Minibinder design against a bacterial integrase catalytic domain

A tyrosine in a loop near the target's N terminus stood out at this site, with binder side chains from both a strand and a helix gathered around it. The target was a bacterial integrase catalytic domain-containing protein, and the binder was 66 residues long. All structures and binding effects here were computed, not measured, and may be mistaken.

Target sequence: MKDHDLIASPAYIVVKAADEFKDKTTAPNQLWQTDFTYLKVIGWGWFYLSTILDDFSRYIIAWKLCTTMKVGDVTETLDLALQASGLDHARVVHRPRLLSDNGPSYISADLAEWLDKRNMGHVRGAPCHPQTQGKIERWHQTLKNRILLENYYLPGDLEAKIHGFVDHYNHRRYHESLSNLAPADVYFGRAQTILLERERIKRATIQNRRLQHQLNAA

Starting binder: MDVEVTAYRLKPPDRDEPLTVFNITLSDEDDTLVVTANSDYIDLVVRDLNERFGVDVSEAVKLAAD

That tyrosine was target Y12. The binder's third strand paired with the target backbone just beyond it and ended at target F188 and G189, while the binder's first helix lay against target R190 to R203. Each round edited the template, meaning the best design up to that point.

1. The predicted effect of D31I was that binding got neither stronger nor weaker. This binder loop position rested against target V14 as either aspartate or isoleucine, so a more hydrophobic partner for the valine brought no evident gain. The template kept D31.

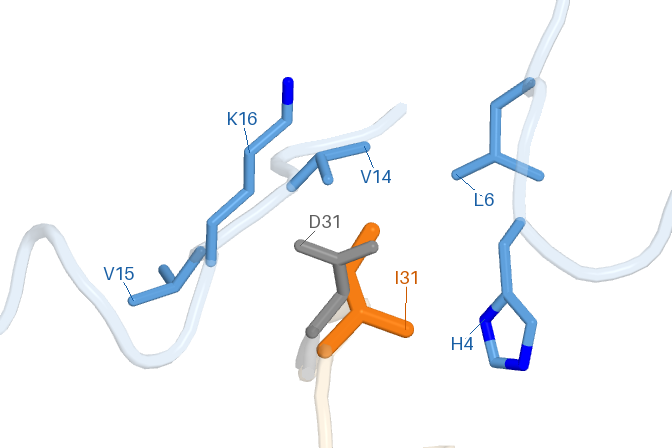
D31I near target L6, V14 and K16, with the old side chain gray, the new one orange and target residues blue. Each close-up shows one of several predicted models, with close polar atoms joined by dashes; some don't hold up in repeat predictions, and the text doesn't count them.

2. Under Y8F, the predicted interaction with the target was essentially unaffected. Binder Y8, in the first strand, only grazed target P28, N29, S85, L87 and Y187, and phenylalanine still brushed P28, N29 and L87. The hydroxyl seemed to contribute little, and the edit was not kept.

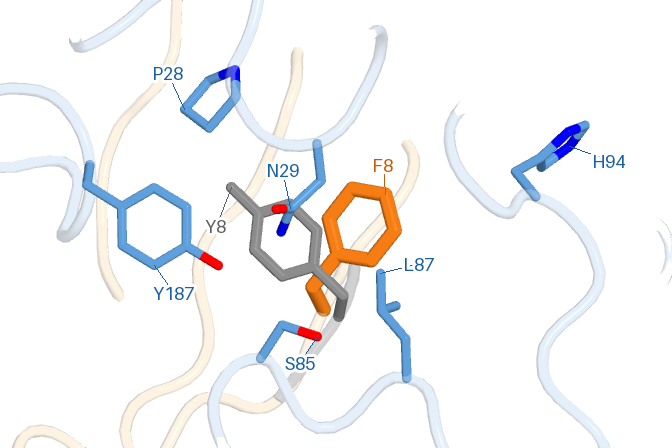
Y8F near target P28, N29 and L87.

3. V34M was assessed next, and its predicted binding was on par with the template's. Both residues, in the binder's third strand, made a backbone hydrogen bond with target I13 and leaned on target T26. The longer, flexible methionine apparently fitted without adding anything useful, and V34 stayed.

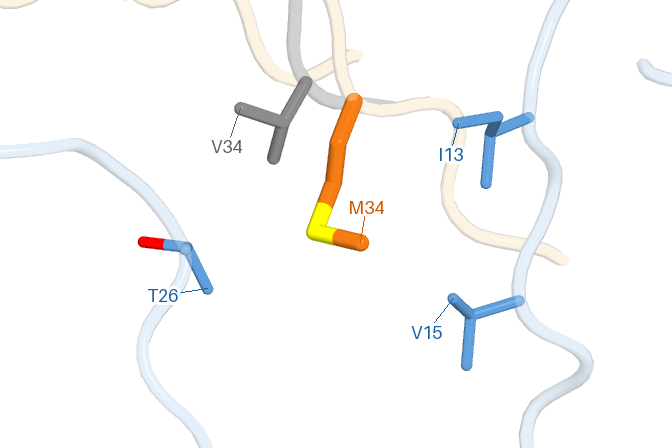
V34M near target I13, V15 and T26.

4. Y41D made predicted binding stronger. Tyrosine, in the binder's first helix, had lain against target R190 and T193. Aspartate gave up the R190 contact but stayed against T193 and hydrogen-bonded to it, suggesting that a short acceptor suited the threonine hydroxyl better than a bulky ring did. This design became the template.

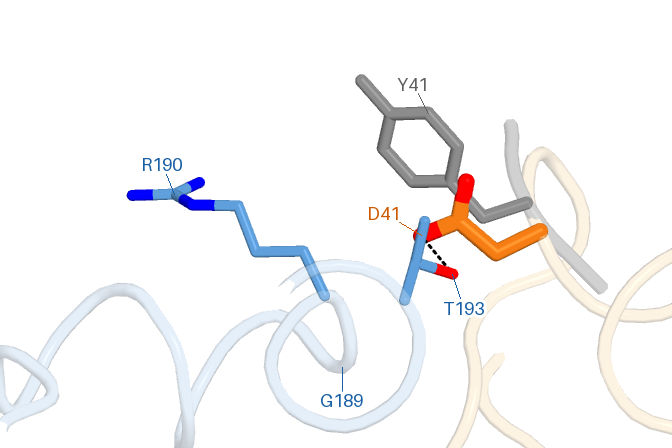
Y41D near target R190 and T193.

5. When L33K+L49F was modeled, it appeared to impair binding severely. Binder L33, in the third strand, had touched target L6 and Y12, and L49, in the first helix, had also touched Y12. The variant could not be placed reliably on the target. A charge in this hydrophobic cluster or crowding by the larger ring could have been responsible, and both edits were dropped.

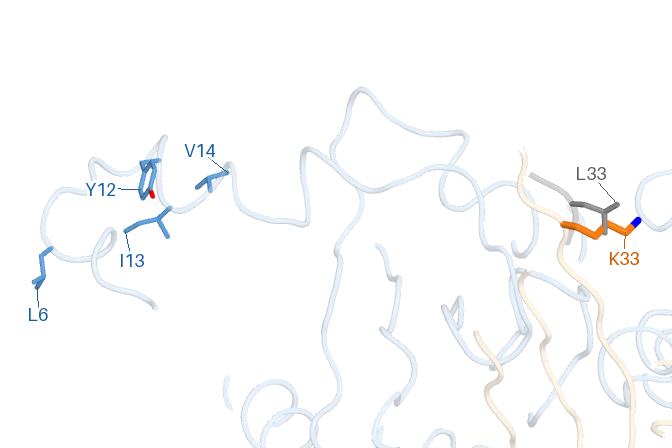
L33K near target L6, Y12 and V14.

6. The D30A+F53W variant showed about the same predicted binding. Binder loop position 30 kept its hydrogen bond with target A17, which ran backbone to backbone and did not involve the side chain. In the first helix, tryptophan preserved the contact of F53 with target Y12 and also reached target L6. Neither edit was adopted.

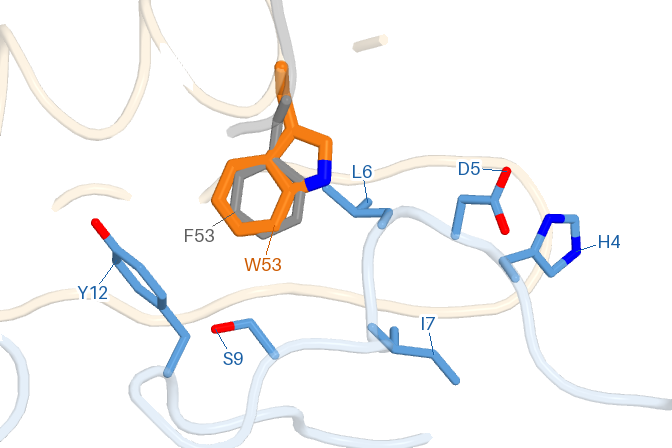
F53W near target L6 and Y12.

7. L19I was expected to leave binding much as it was. Leucine, in the binder's second strand, had rested on target F188, whereas isoleucine scarcely reached it. That contact was probably peripheral, and the template kept L19.

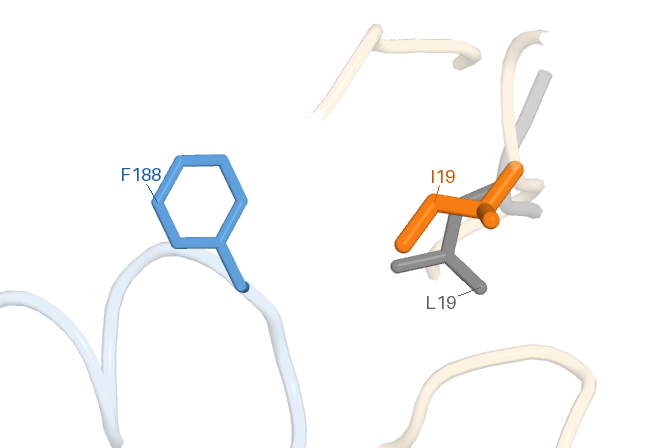
L19I near target F188.

8. Under D48E, the predicted interaction was strongly disfavored. Binder D48, in the first helix, had hydrogen-bonded to target Y12 while sitting against both Y12 and L196. With glutamate, no dependable binding arrangement emerged. Since the charge was unchanged, the extra methylene probably pushed the carboxylate out of a closely fitted position. D48 was retained.

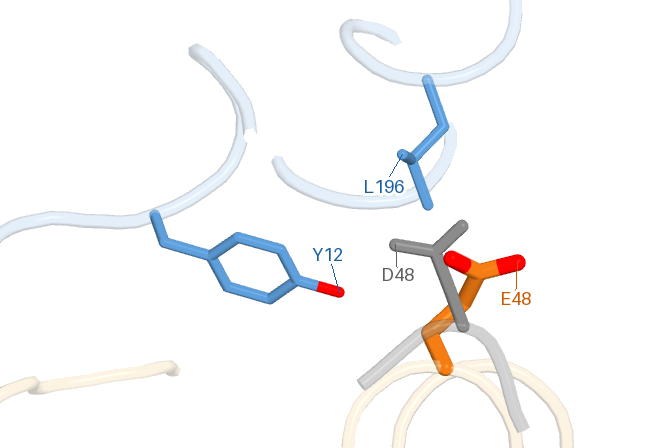
D48E near target Y12 and L196.

9. For L26N+D28P, predicted binding was far weaker than the template's. Binder L26, in the second strand, had only skimmed target L6, and D28, in the following loop, had lain against it. The variant's position on the target was uncertain. Such modest contacts hardly explained the loss, though proline or the removal of a hydrophobic strand residue might have disturbed the binder's own fold. The pair was discarded.

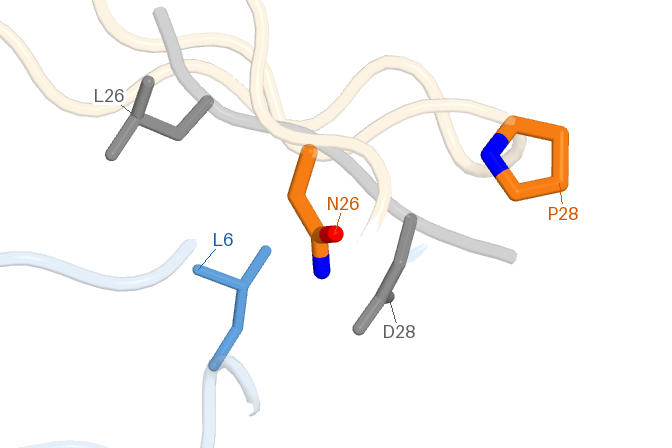
L26N+D28P laid onto the template's pose, near target L6.

10. N38D+R52G made predicted binding much weaker. Binder N38, in the third strand, had hydrogen-bonded to the backbones of target F188 and G189. R52, in the first helix, had lain along target Y12 and formed a salt bridge with E199, though close to the like-charged R203. The variant found no convincing placement. Both edits altered polar anchors, so this round could not separate them, and neither was kept.

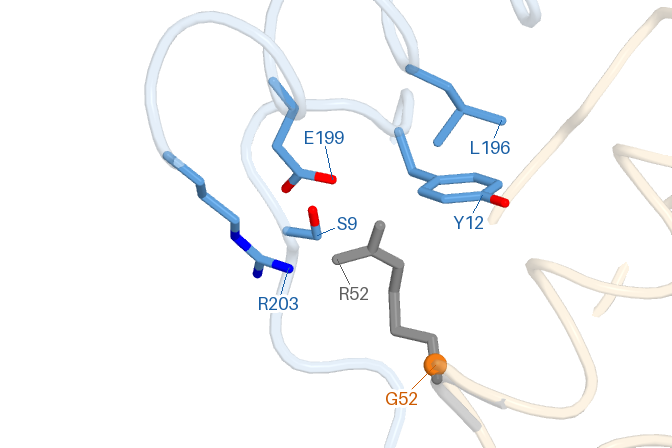
R52G laid onto the template's pose, near target Y12, E199 and R203.

11. F53V was modeled and appeared to impair binding. Valine at this binder helix position touched target L6 but lost target Y12, and a new contact between binder L44 and target T193 did not compensate. Phenylalanine and tryptophan had both reached Y12, so a large ring was probably what the position needed. F53 remained.

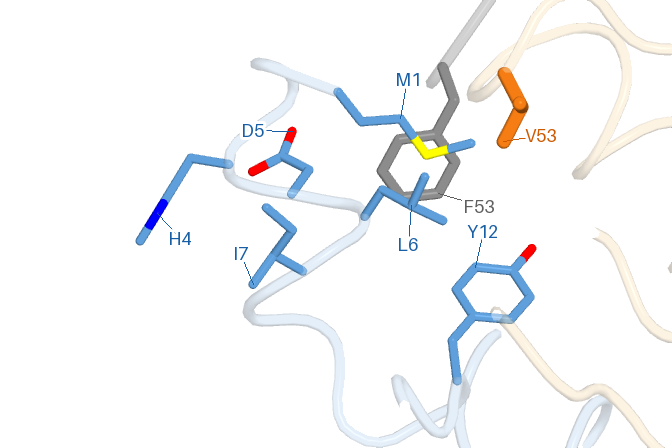
F53V near target L6 and Y12.

12. The N38D variant showed far poorer predicted binding. The amide of binder N38 could donate a hydrogen bond to the backbone carbonyl of target F188, whereas aspartate would face that oxygen with a negative charge and no donor. This plausibly explained why the variant had no trustworthy placement. The edit alone was enough for a loss like that of round 10, and it was rejected.

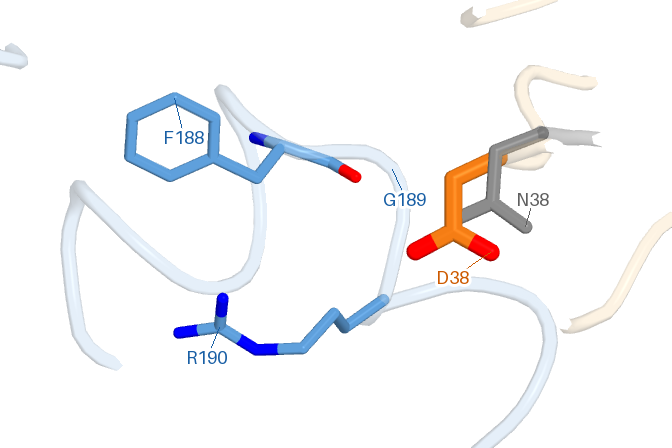
N38D near target F188, G189 and R190.

13. The predicted effect of D30W+R52V was weaker binding. Binder W30 kept the backbone bond with target A17, but V52 made no lasting contact, giving up target Y12 and the E199 salt bridge. Small gains elsewhere, including a hydrogen bond from binder N23 to the backbone of target P28, did not make up the difference. Losing arginine was the likelier cause, although it was not tested alone. The template was unchanged.

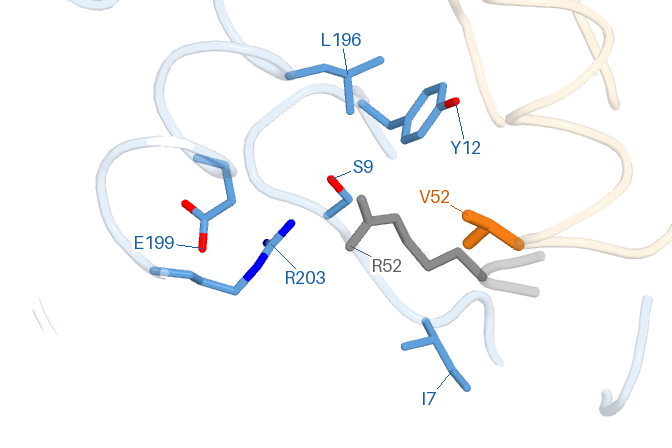
R52V near target Y12, E199 and R203.

14. Under R9T, the predicted interaction was strongly favored. Arginine, in the binder's first strand, had only brushed target S85, and threonine just brushed S85 and G86. These contacts did not explain so large a gain. Threonine suits β-strands and might have steadied the binder, but that was conjecture. This design became the template.

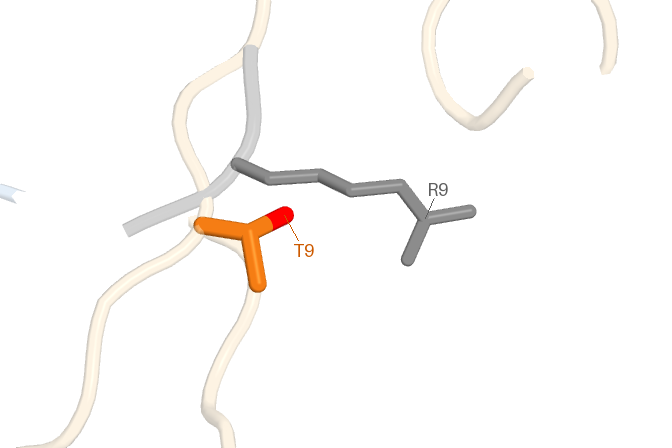
R9T, with no target residue close enough to be drawn.

15. For L10T+T32I, predicted binding was stronger than the template's. In the binder's first strand, L10 had lain against target S85, Y187 and F188, while T10 kept F188 and hydrogen-bonded to the backbones of target A84 and S85. In the third strand, I32 kept the backbone bond with target V15 and traded a hydrogen bond to target E20 for packing against A17 and E20. Either the new polar anchor or the added packing could have helped, and both edits were carried forward.

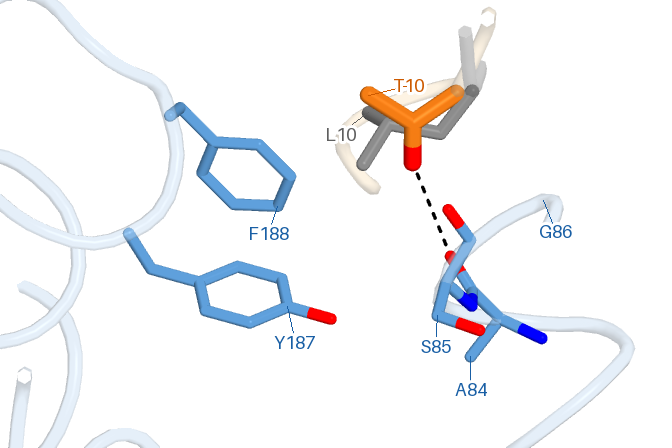
L10T near target A84, S85 and F188.

16. V34I made predicted binding weaker. Like valine, isoleucine in the binder's third strand touched target T26, and it also showed the backbone bond with target I13, so the contacts did not account for the decline. Size alone was an unlikely cause, since methionine had been tolerated on an earlier template. V34 stayed.

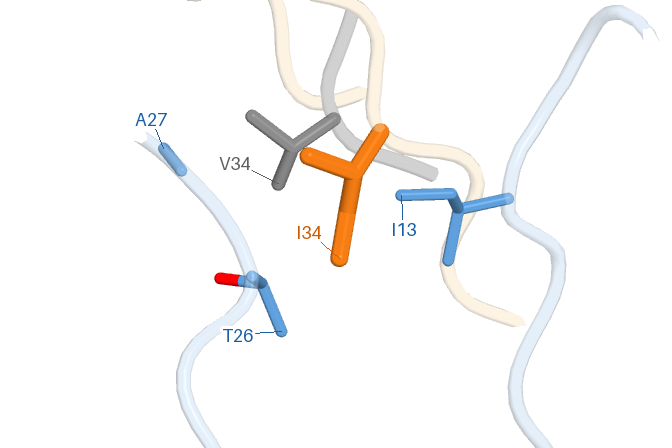
V34I near target I13, T26 and A27.

17. Y8H, when modeled, appeared to leave binding unaffected. In this template, binder Y8 hydrogen-bonded to target N29 and rested on L87. Histidine kept only the L87 contact, which suggested that the hydrogen bond was dispensable. The template kept Y8.

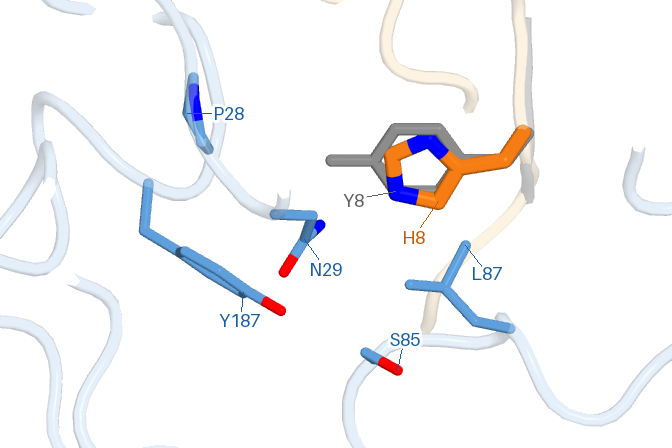
Y8H near target N29 and L87.

18. The T9K+R15E variant showed little change in predicted binding. Binder K9 grazed target S85 and G86 as threonine had. In a binder loop, R15 had made no consistent contact, while E15 and its neighbor D14 formed salt bridges with target R190. These may have been too exposed to matter, or the edits may have offset each other. The return of a positive residue at position 9 also cast doubt on charge removal as the reason for the gain in round 14. Neither edit was kept.

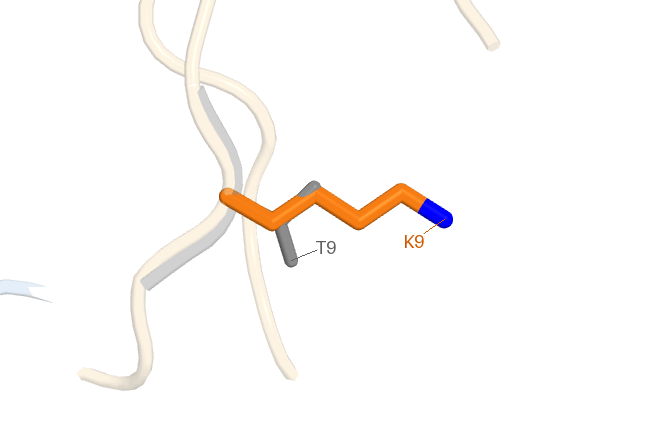
T9K, with no target residue close enough to be drawn.

The best design was the template from round 15, carrying R9T+L10T+T32I+Y41D. It was predicted to bind far better than the starting design, with a confidently modeled interface.

Final binder: MDVEVTAYTTKPPDRDEPLTVFNITLSDEDDILVVTANSDDIDLVVRDLNERFGVDVSEAVKLAAD

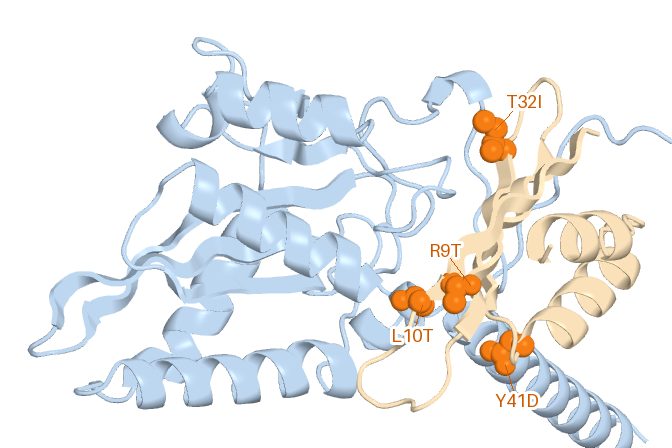
The final complex, with the target pale blue, the binder pale orange and side chains that differ from the start as orange spheres.

The predictions favored a closely fitted cluster around target Y12: the short carboxylate of binder D48, a large aromatic at 53, and probably R52 reaching target E199 and leucines at 33 and 49. They also favored a third strand paired with the target backbone from I13 to A17, with valine or methionine at binder position 34 and the N38 amide at target F188. Aspartate at binder position 41 suited target T193, threonine at 9 was preferred to arginine for unclear reasons, and T10 and I32 helped as a pair. Binder positions 8, 19 and 31 tolerated the substitutions tried. The single edits to avoid were D48E, N38D, F53V and V34I, and the disfavored pairs were L33K+L49F, L26N+D28P and both of those that removed R52.